# Side-chain replacements in a minibinder against a nitrile hydratase beta subunit domain

The target was a bacterial protein containing a nitrile hydratase beta subunit domain. Its site comprised strand residues, neighboring loops and short helical segments.

Target sequence: MASETARFKPGDRVSVRVGNPPTHYRTPMYVQGKTGRVDALWGAYPNPESLAYGGDGAPRQPLYRVEFAQKDLWGDYQGPESDKLLIDLYQNWLEPGE

Starting binder, 66 residues: MSVYELLKFSIKKVMKDLKETGYLKDHKNSVTTEFLLKPSGYFEVEFFQDENGEIEYIIRRRKERQ

This is the structural model for those sequences.
């Protein structure tokens, strides 16, 4: 099965695209439009958007563990700036971050 | 505020988003999120939809990162 080439590596900053209503969301809304740091690359997996439309998941998409500062996600977060949230995000939702 | 109070705060925020977007309905699975709350460590939290469609969570384990 064909796989997309990984565009990012651990340490890279990435921004999460904002979803378009005509398609299924495959990324939690609270991270959309936010910038995080790549923590790990897990490899390539069947594309969940392709599977949602009845496809076979090709081409496979790189899956990353991405780290976000909780203060960046929750405006009212009461913990320190060093508190993080990590989730897995597929490459097709990520752009190079600033 | 205790580390568990902060963790519950963040869990509540994630649950609200999952419920409002219907994220888990499309997956029919669970999603795992890791929270780092220094200095206490890492908390792995699994969010899932129960038989009634309600979002539930389980704090699975706390472990040191590699």

Binding was never measured, and all structures and effects described here are computational predictions. Each candidate was made from, and compared with, the best binder so far, called the working design. Replacements were always in the binder, and the residues they touched belonged to the target.

## The first helix and first strand

The first candidate changed Lys13 to Tyr and Asp26 to Glu. Lys13 had packed on target Trp74 and formed a salt bridge with Asp76, while Asp26 had paired with target Arg26. The predicted hold loosened greatly. Tyr13 kept Trp74 and hydrogen-bonded to the Gly75 backbone, but both salt bridges disappeared, plausibly explaining the loss, and the binder shifted.

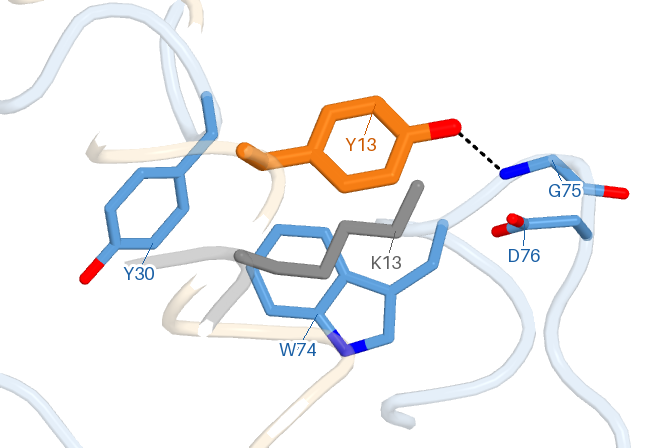
Lys13 to Tyr near target Trp74, Gly75 and Asp76, with the old side chain gray, the new one orange and target residues blue. These views use one predicted model apiece and draw its polar contacts as dashes; the text goes by what most predictions agree on, which may be fewer bonds.

Next came Ser10 to Leu and Thr33 to Val. Ser10 had hydrogen-bonded to target Gln70, and Thr33 had packed on Leu85 and Ile87. The pair improved predicted binding and entered the working design. Leu10 lay against Gln70, Trp74 and Tyr77, while Val33 kept threonine's partners without its hydroxyl. Either may have better suited these largely nonpolar surfaces.

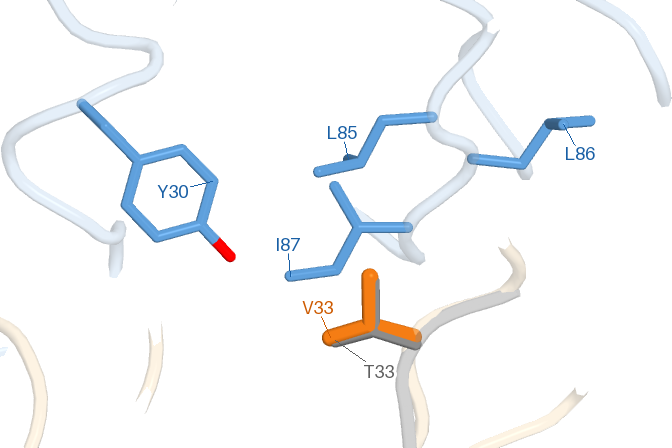
Thr33 to Val beside target Leu85 and Ile87.

Lys13 to Trp, Val33 to Ala and Glu34 to Lys were tested together. Besides the contacts described for positions 13 and 33, Glu34 had bridged to target Arg65 and hydrogen-bonded to Leu86, backbone to backbone. The candidate was predicted to bind far more loosely. In a shifted pose, Trp13 touched Tyr30 and Trp74, but Ala33 and Lys34 had no steady partner. Lost charge pairing and strand packing probably contributed.

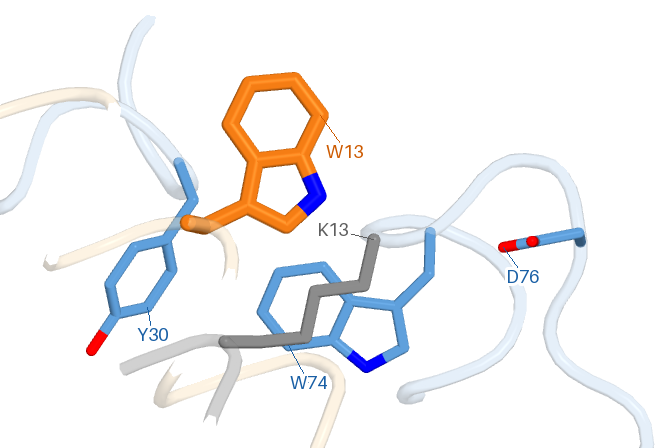
Lys13 to Trp near target Tyr30, Trp74 and Asp76.

Another candidate combined Lys13 to Val, Thr21 to Phe and Arg65 to His. Lys13 had engaged target Trp74 and Asp76, Thr21 had touched Tyr25 and Met29, and binder Arg65 had bridged to Asp39. Predicted affinity fell sharply. The binder moved, placing Val13 on Tyr30, Phe21 on Pro22 and His65 on the target's Arg65. Two lost salt bridges were a possible cause.

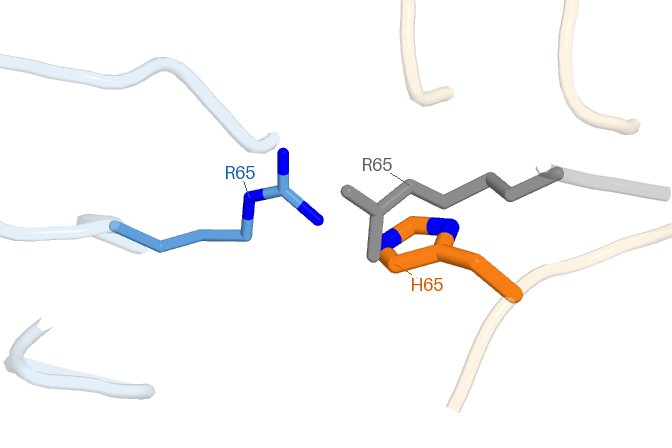
Binder Arg65 to His near target Arg65, with the old binder laid onto the new pose.

Asp17 to Trp accompanied Phe35 to Trp and Leu36 to Asp. Asp17 had rested on target Pro28, Met29 and Tyr30, hydrogen-bonding to the backbone of the last two. Phe35 had touched Leu85, and Leu36 had packed on Lys84 and bonded to its backbone. Predicted binding dropped steeply, and no reliable complex emerged. Crowding by the tryptophans or the loss of aspartate's hydrogen bonds could have been responsible.

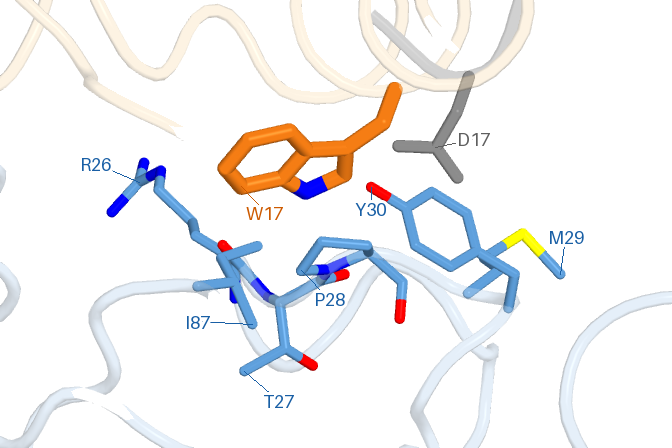
Asp17 to Trp beside target Pro28, Met29 and Tyr30.

## The second helix and the loops

Leu10 to Gly, Asp26 to Ser and Lys38 to Tyr followed. Leu10 had covered target Gln70, Trp74 and Tyr77, Asp26 only grazed Arg26 in this working design, and the Lys38 backbone bonded to Asp83. Computed binding held about level, and the candidate was set aside. Gly10 and Ser26 made only faint contacts, while Tyr38 kept the backbone bond, which needs no particular side chain. Binder Val14 regained contact with Trp74, perhaps offsetting the missing leucine.

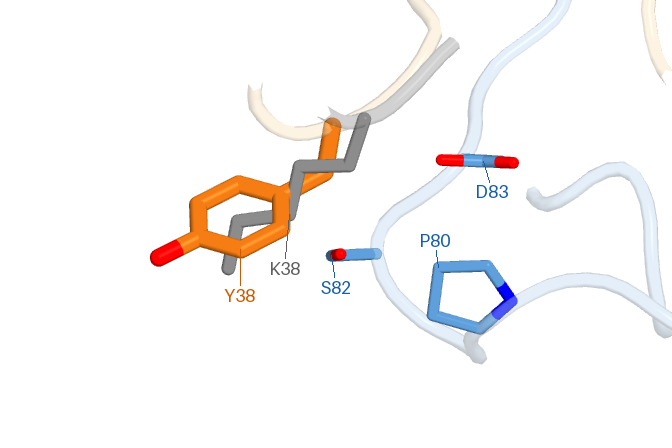
Lys38 to Tyr near target Pro80, Ser82 and Asp83.

Asp26 to Gln and Arg65 to Val altered the light contact with target Arg26 and the bridge to Asp39. The modelled hold weakened greatly. Neither new residue found a steady partner, and the binder shifted, pulling Leu10 off Gln70 and Tyr77. Binder Arg65 may have helped fix the orientation.

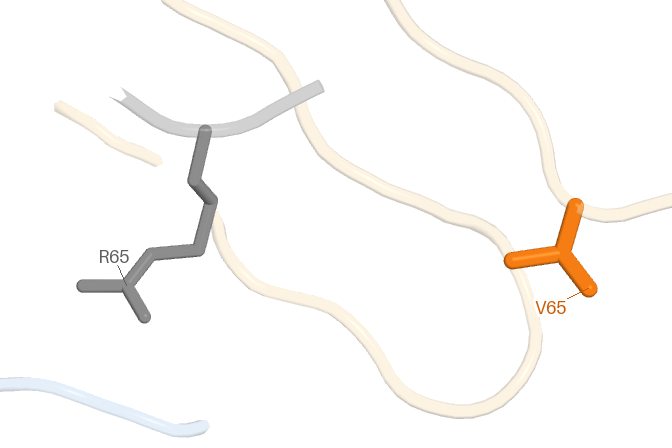
Binder Arg65 to Val, with the old binder laid onto the new pose and no target residue close enough to draw.

## The helix face and strand edge

Met1 to Leu, Val14 to Ile and Leu36 to Ile involved residues touching target Gln78, Tyr30 and Lys84, respectively. The combination was favorable for predicted binding and became the working design. All three kept their partners, while Ile14 added Trp74 and Ile36 added Leu86. Fuller nonpolar packing was a likely reason, and isoleucine's branched side chain suits strands, but no replacement was tested alone.

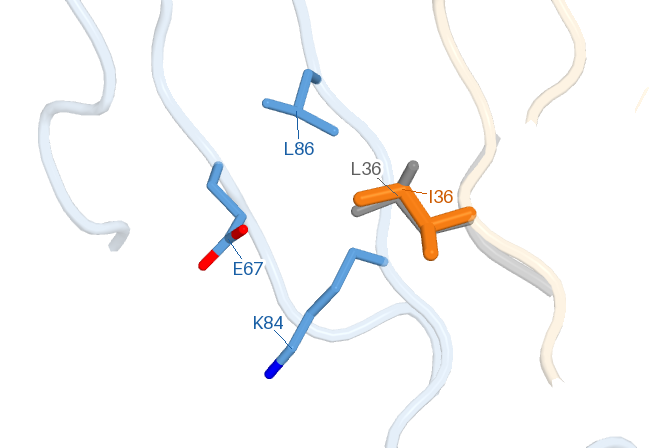
Leu36 to Ile beside target Glu67, Lys84 and Leu86.

Arg62 to Leu was paired with Arg65 to Tyr. Arg62 had no steady partner, whereas binder Arg65 bridged to target Asp39 despite lying near the target's own Arg65. The candidate was expected to bind much more loosely. Neither new residue engaged the target, suggesting that the lost bridge outweighed any relief from charge repulsion.

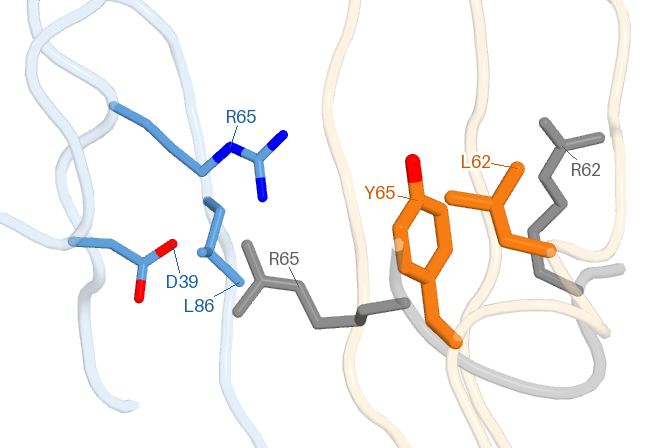
Binder Arg65 to Tyr and Arg62 to Leu, with target Asp39, Arg65 and Leu86.

Arg65 to Tyr was also tried with Asp17 to Val, replacing the partners of target Asp39 and of the Pro28 to Tyr30 segment. A large loss of affinity was predicted. Tyr65 again made no steady contact. Val17 still touched Met29 and Tyr30, but its side chain could not hydrogen-bond to the Met29 backbone. Either missing polar interaction could have mattered.

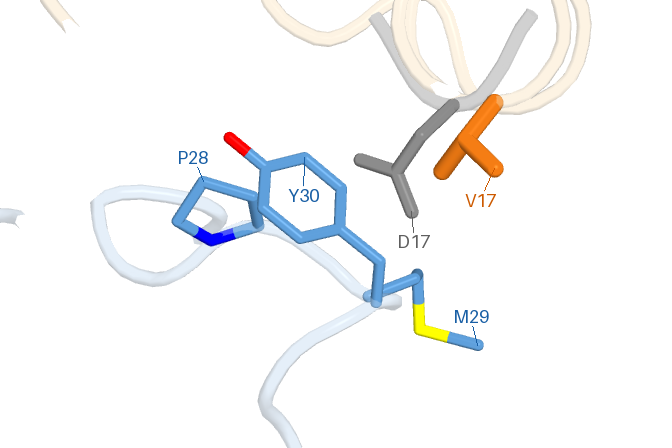
Asp17 to Val beside target Pro28, Met29 and Tyr30.

Leu6 to Ser and Asp17 to Arg changed residues that had packed on target Tyr77 and Gly79 and on Pro28 to Tyr30, respectively. Computed binding dropped steeply, leaving no dependable pose. Serine offers little nonpolar surface, and arginine probably could not accept a backbone hydrogen bond as aspartate had.

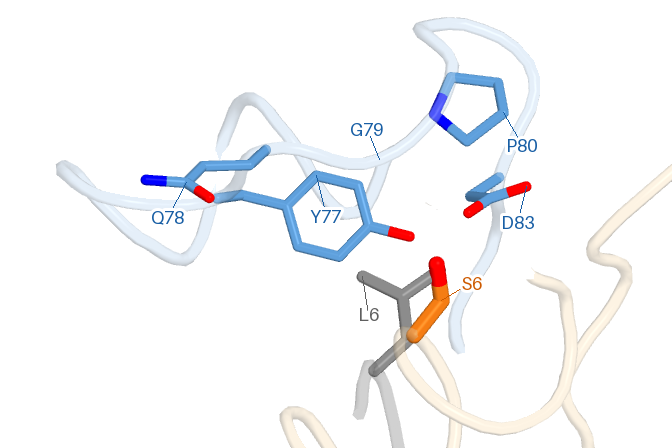
Leu6 to Ser near target Tyr77, Gln78 and Gly79.

Leu1 to Ala and Phe35 to Leu reduced the side chains on target Gln78 and Leu85. Predicted binding stayed about the same, and neither was retained. Ala1 only brushed Gln78, while Leu35 still packed on Leu85, suggesting that an aromatic ring was unnecessary there.

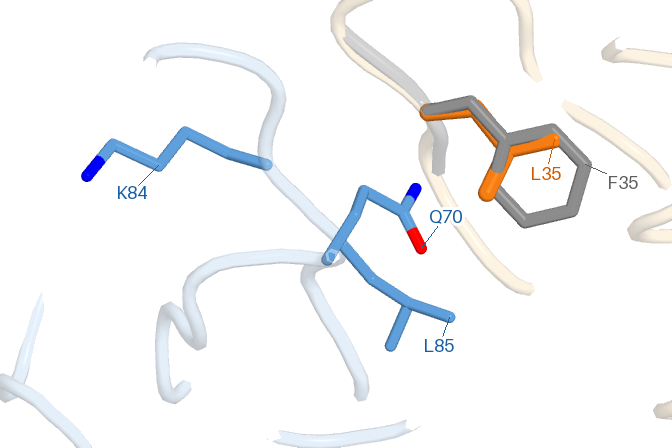
Phe35 to Leu near target Gln70, Lys84 and Leu85.

Lys25 to Glu and Val33 to Ile involved one residue without a steady partner and one on target Leu85 and Ile87. The predicted hold was essentially unchanged, so the working design stood. Glu25 remained unengaged, and Ile33 kept both contacts, apparently gaining little from its extra carbon.

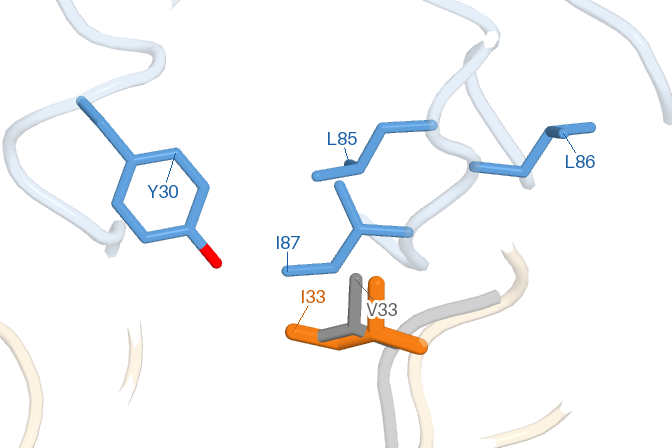
Val33 to Ile beside target Leu85 and Ile87.

## The nonpolar patches and flanking charges

Leu6 to Met and Arg65 to Lys were conservative replacements of residues touching target Tyr77 and Gly79, and Asp39, respectively. The pair proved strongly unfavorable for predicted binding. Met6 kept its partners and added Gln78, and Lys65 retained the salt bridge. Binder Asp17 slipped off Pro28, but the contacts did not explain so large a loss.

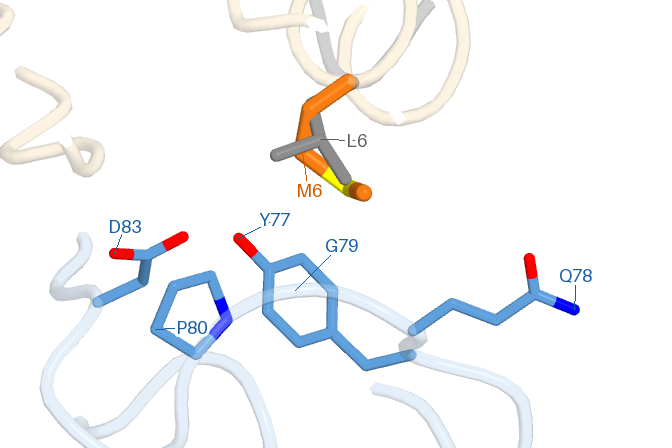
Leu6 to Met near target Tyr77, Gln78 and Gly79.

Leu10 to Gln, Ile14 to Pro and Phe35 to Thr replaced the two helix residues flanking target Trp74 and a strand residue on Leu85. The candidate was predicted to bind far more loosely and could not be placed reliably. Proline may have disrupted the helix, while the polar replacements offered less nonpolar surface.

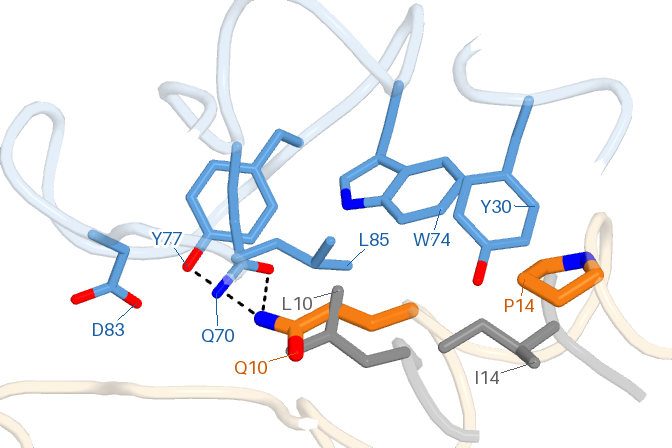
Leu10 to Gln and Ile14 to Pro near target Tyr30, Gln70, Trp74 and Tyr77.

Leu1 to Ala returned with Asp26 to Arg. Leu1 had touched target Gln78, and Asp26 formed a salt bridge with target Arg26 in this working design. Predicted affinity suffered a large loss. Neither new residue made steady contact, and binder Tyr23 lost its contact with target Arg26. Since Ala1 had been tolerated earlier, facing one arginine with another was the likelier cause.

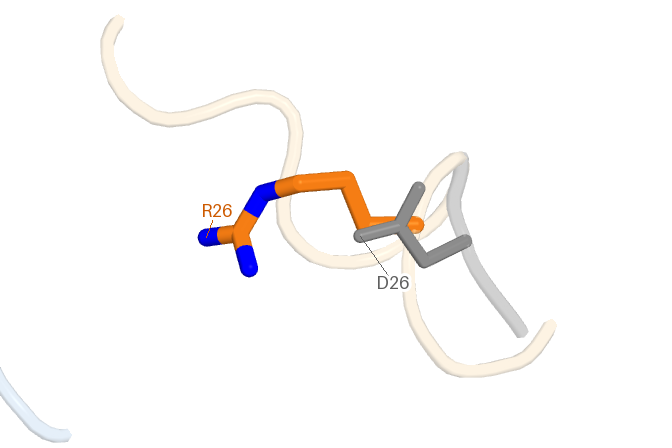
Binder Asp26 to Arg, with the old binder laid onto the new pose and no target residue close enough to draw.

## The interface as a whole

The best design carried Met1 to Leu, Ser10 to Leu, Val14 to Ile, Thr33 to Val and Leu36 to Ile. It was predicted to bind better than the starting binder, with a confidently modelled interface.

Final sequence: LSVYELLKFLIKKIMKDLKETGYLKDHKNSVTVEFILKPSGYFEVEFFQDENGEIEYIIRRRKERQ

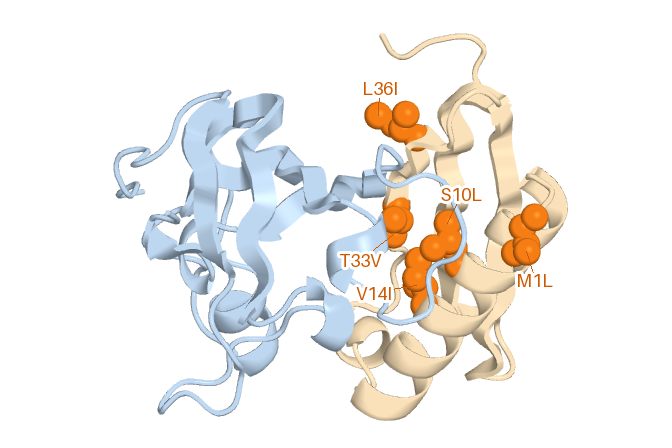
The final complex, with the target pale blue, the binder pale orange and side chains differing from the start as orange spheres.

The predictions favored nonpolar packing on two surfaces. Binder Leu6, Phe9, Leu10 and Ile14 covered the target's Tyr30, Trp74 and Tyr77 region, although one candidate tolerated glycine at position 10. Binder residues 33 to 36 ran along target Lys84 to Ile87, secured by backbone hydrogen bonds, with Val or Ile suiting position 33, Phe or Leu position 35, and Ile position 36. Binder Tyr23 covered target Arg26 to Pro28.

Around this packing, the predictions favored keeping binder Lys13 for target Asp76, Asp17 for the Met29 backbone, Glu34 for target Arg65, and binder Arg65 for Asp39. Every candidate altering one of these fared much worse, even with lysine at 65, though always alongside other replacements. Position 26 appeared to prefer a short side chain, Asp or Ser, over Glu, Gln or Arg. With the same caveat, the predictions argued against replacing Leu6, reversing paired charges or putting proline in the first helix.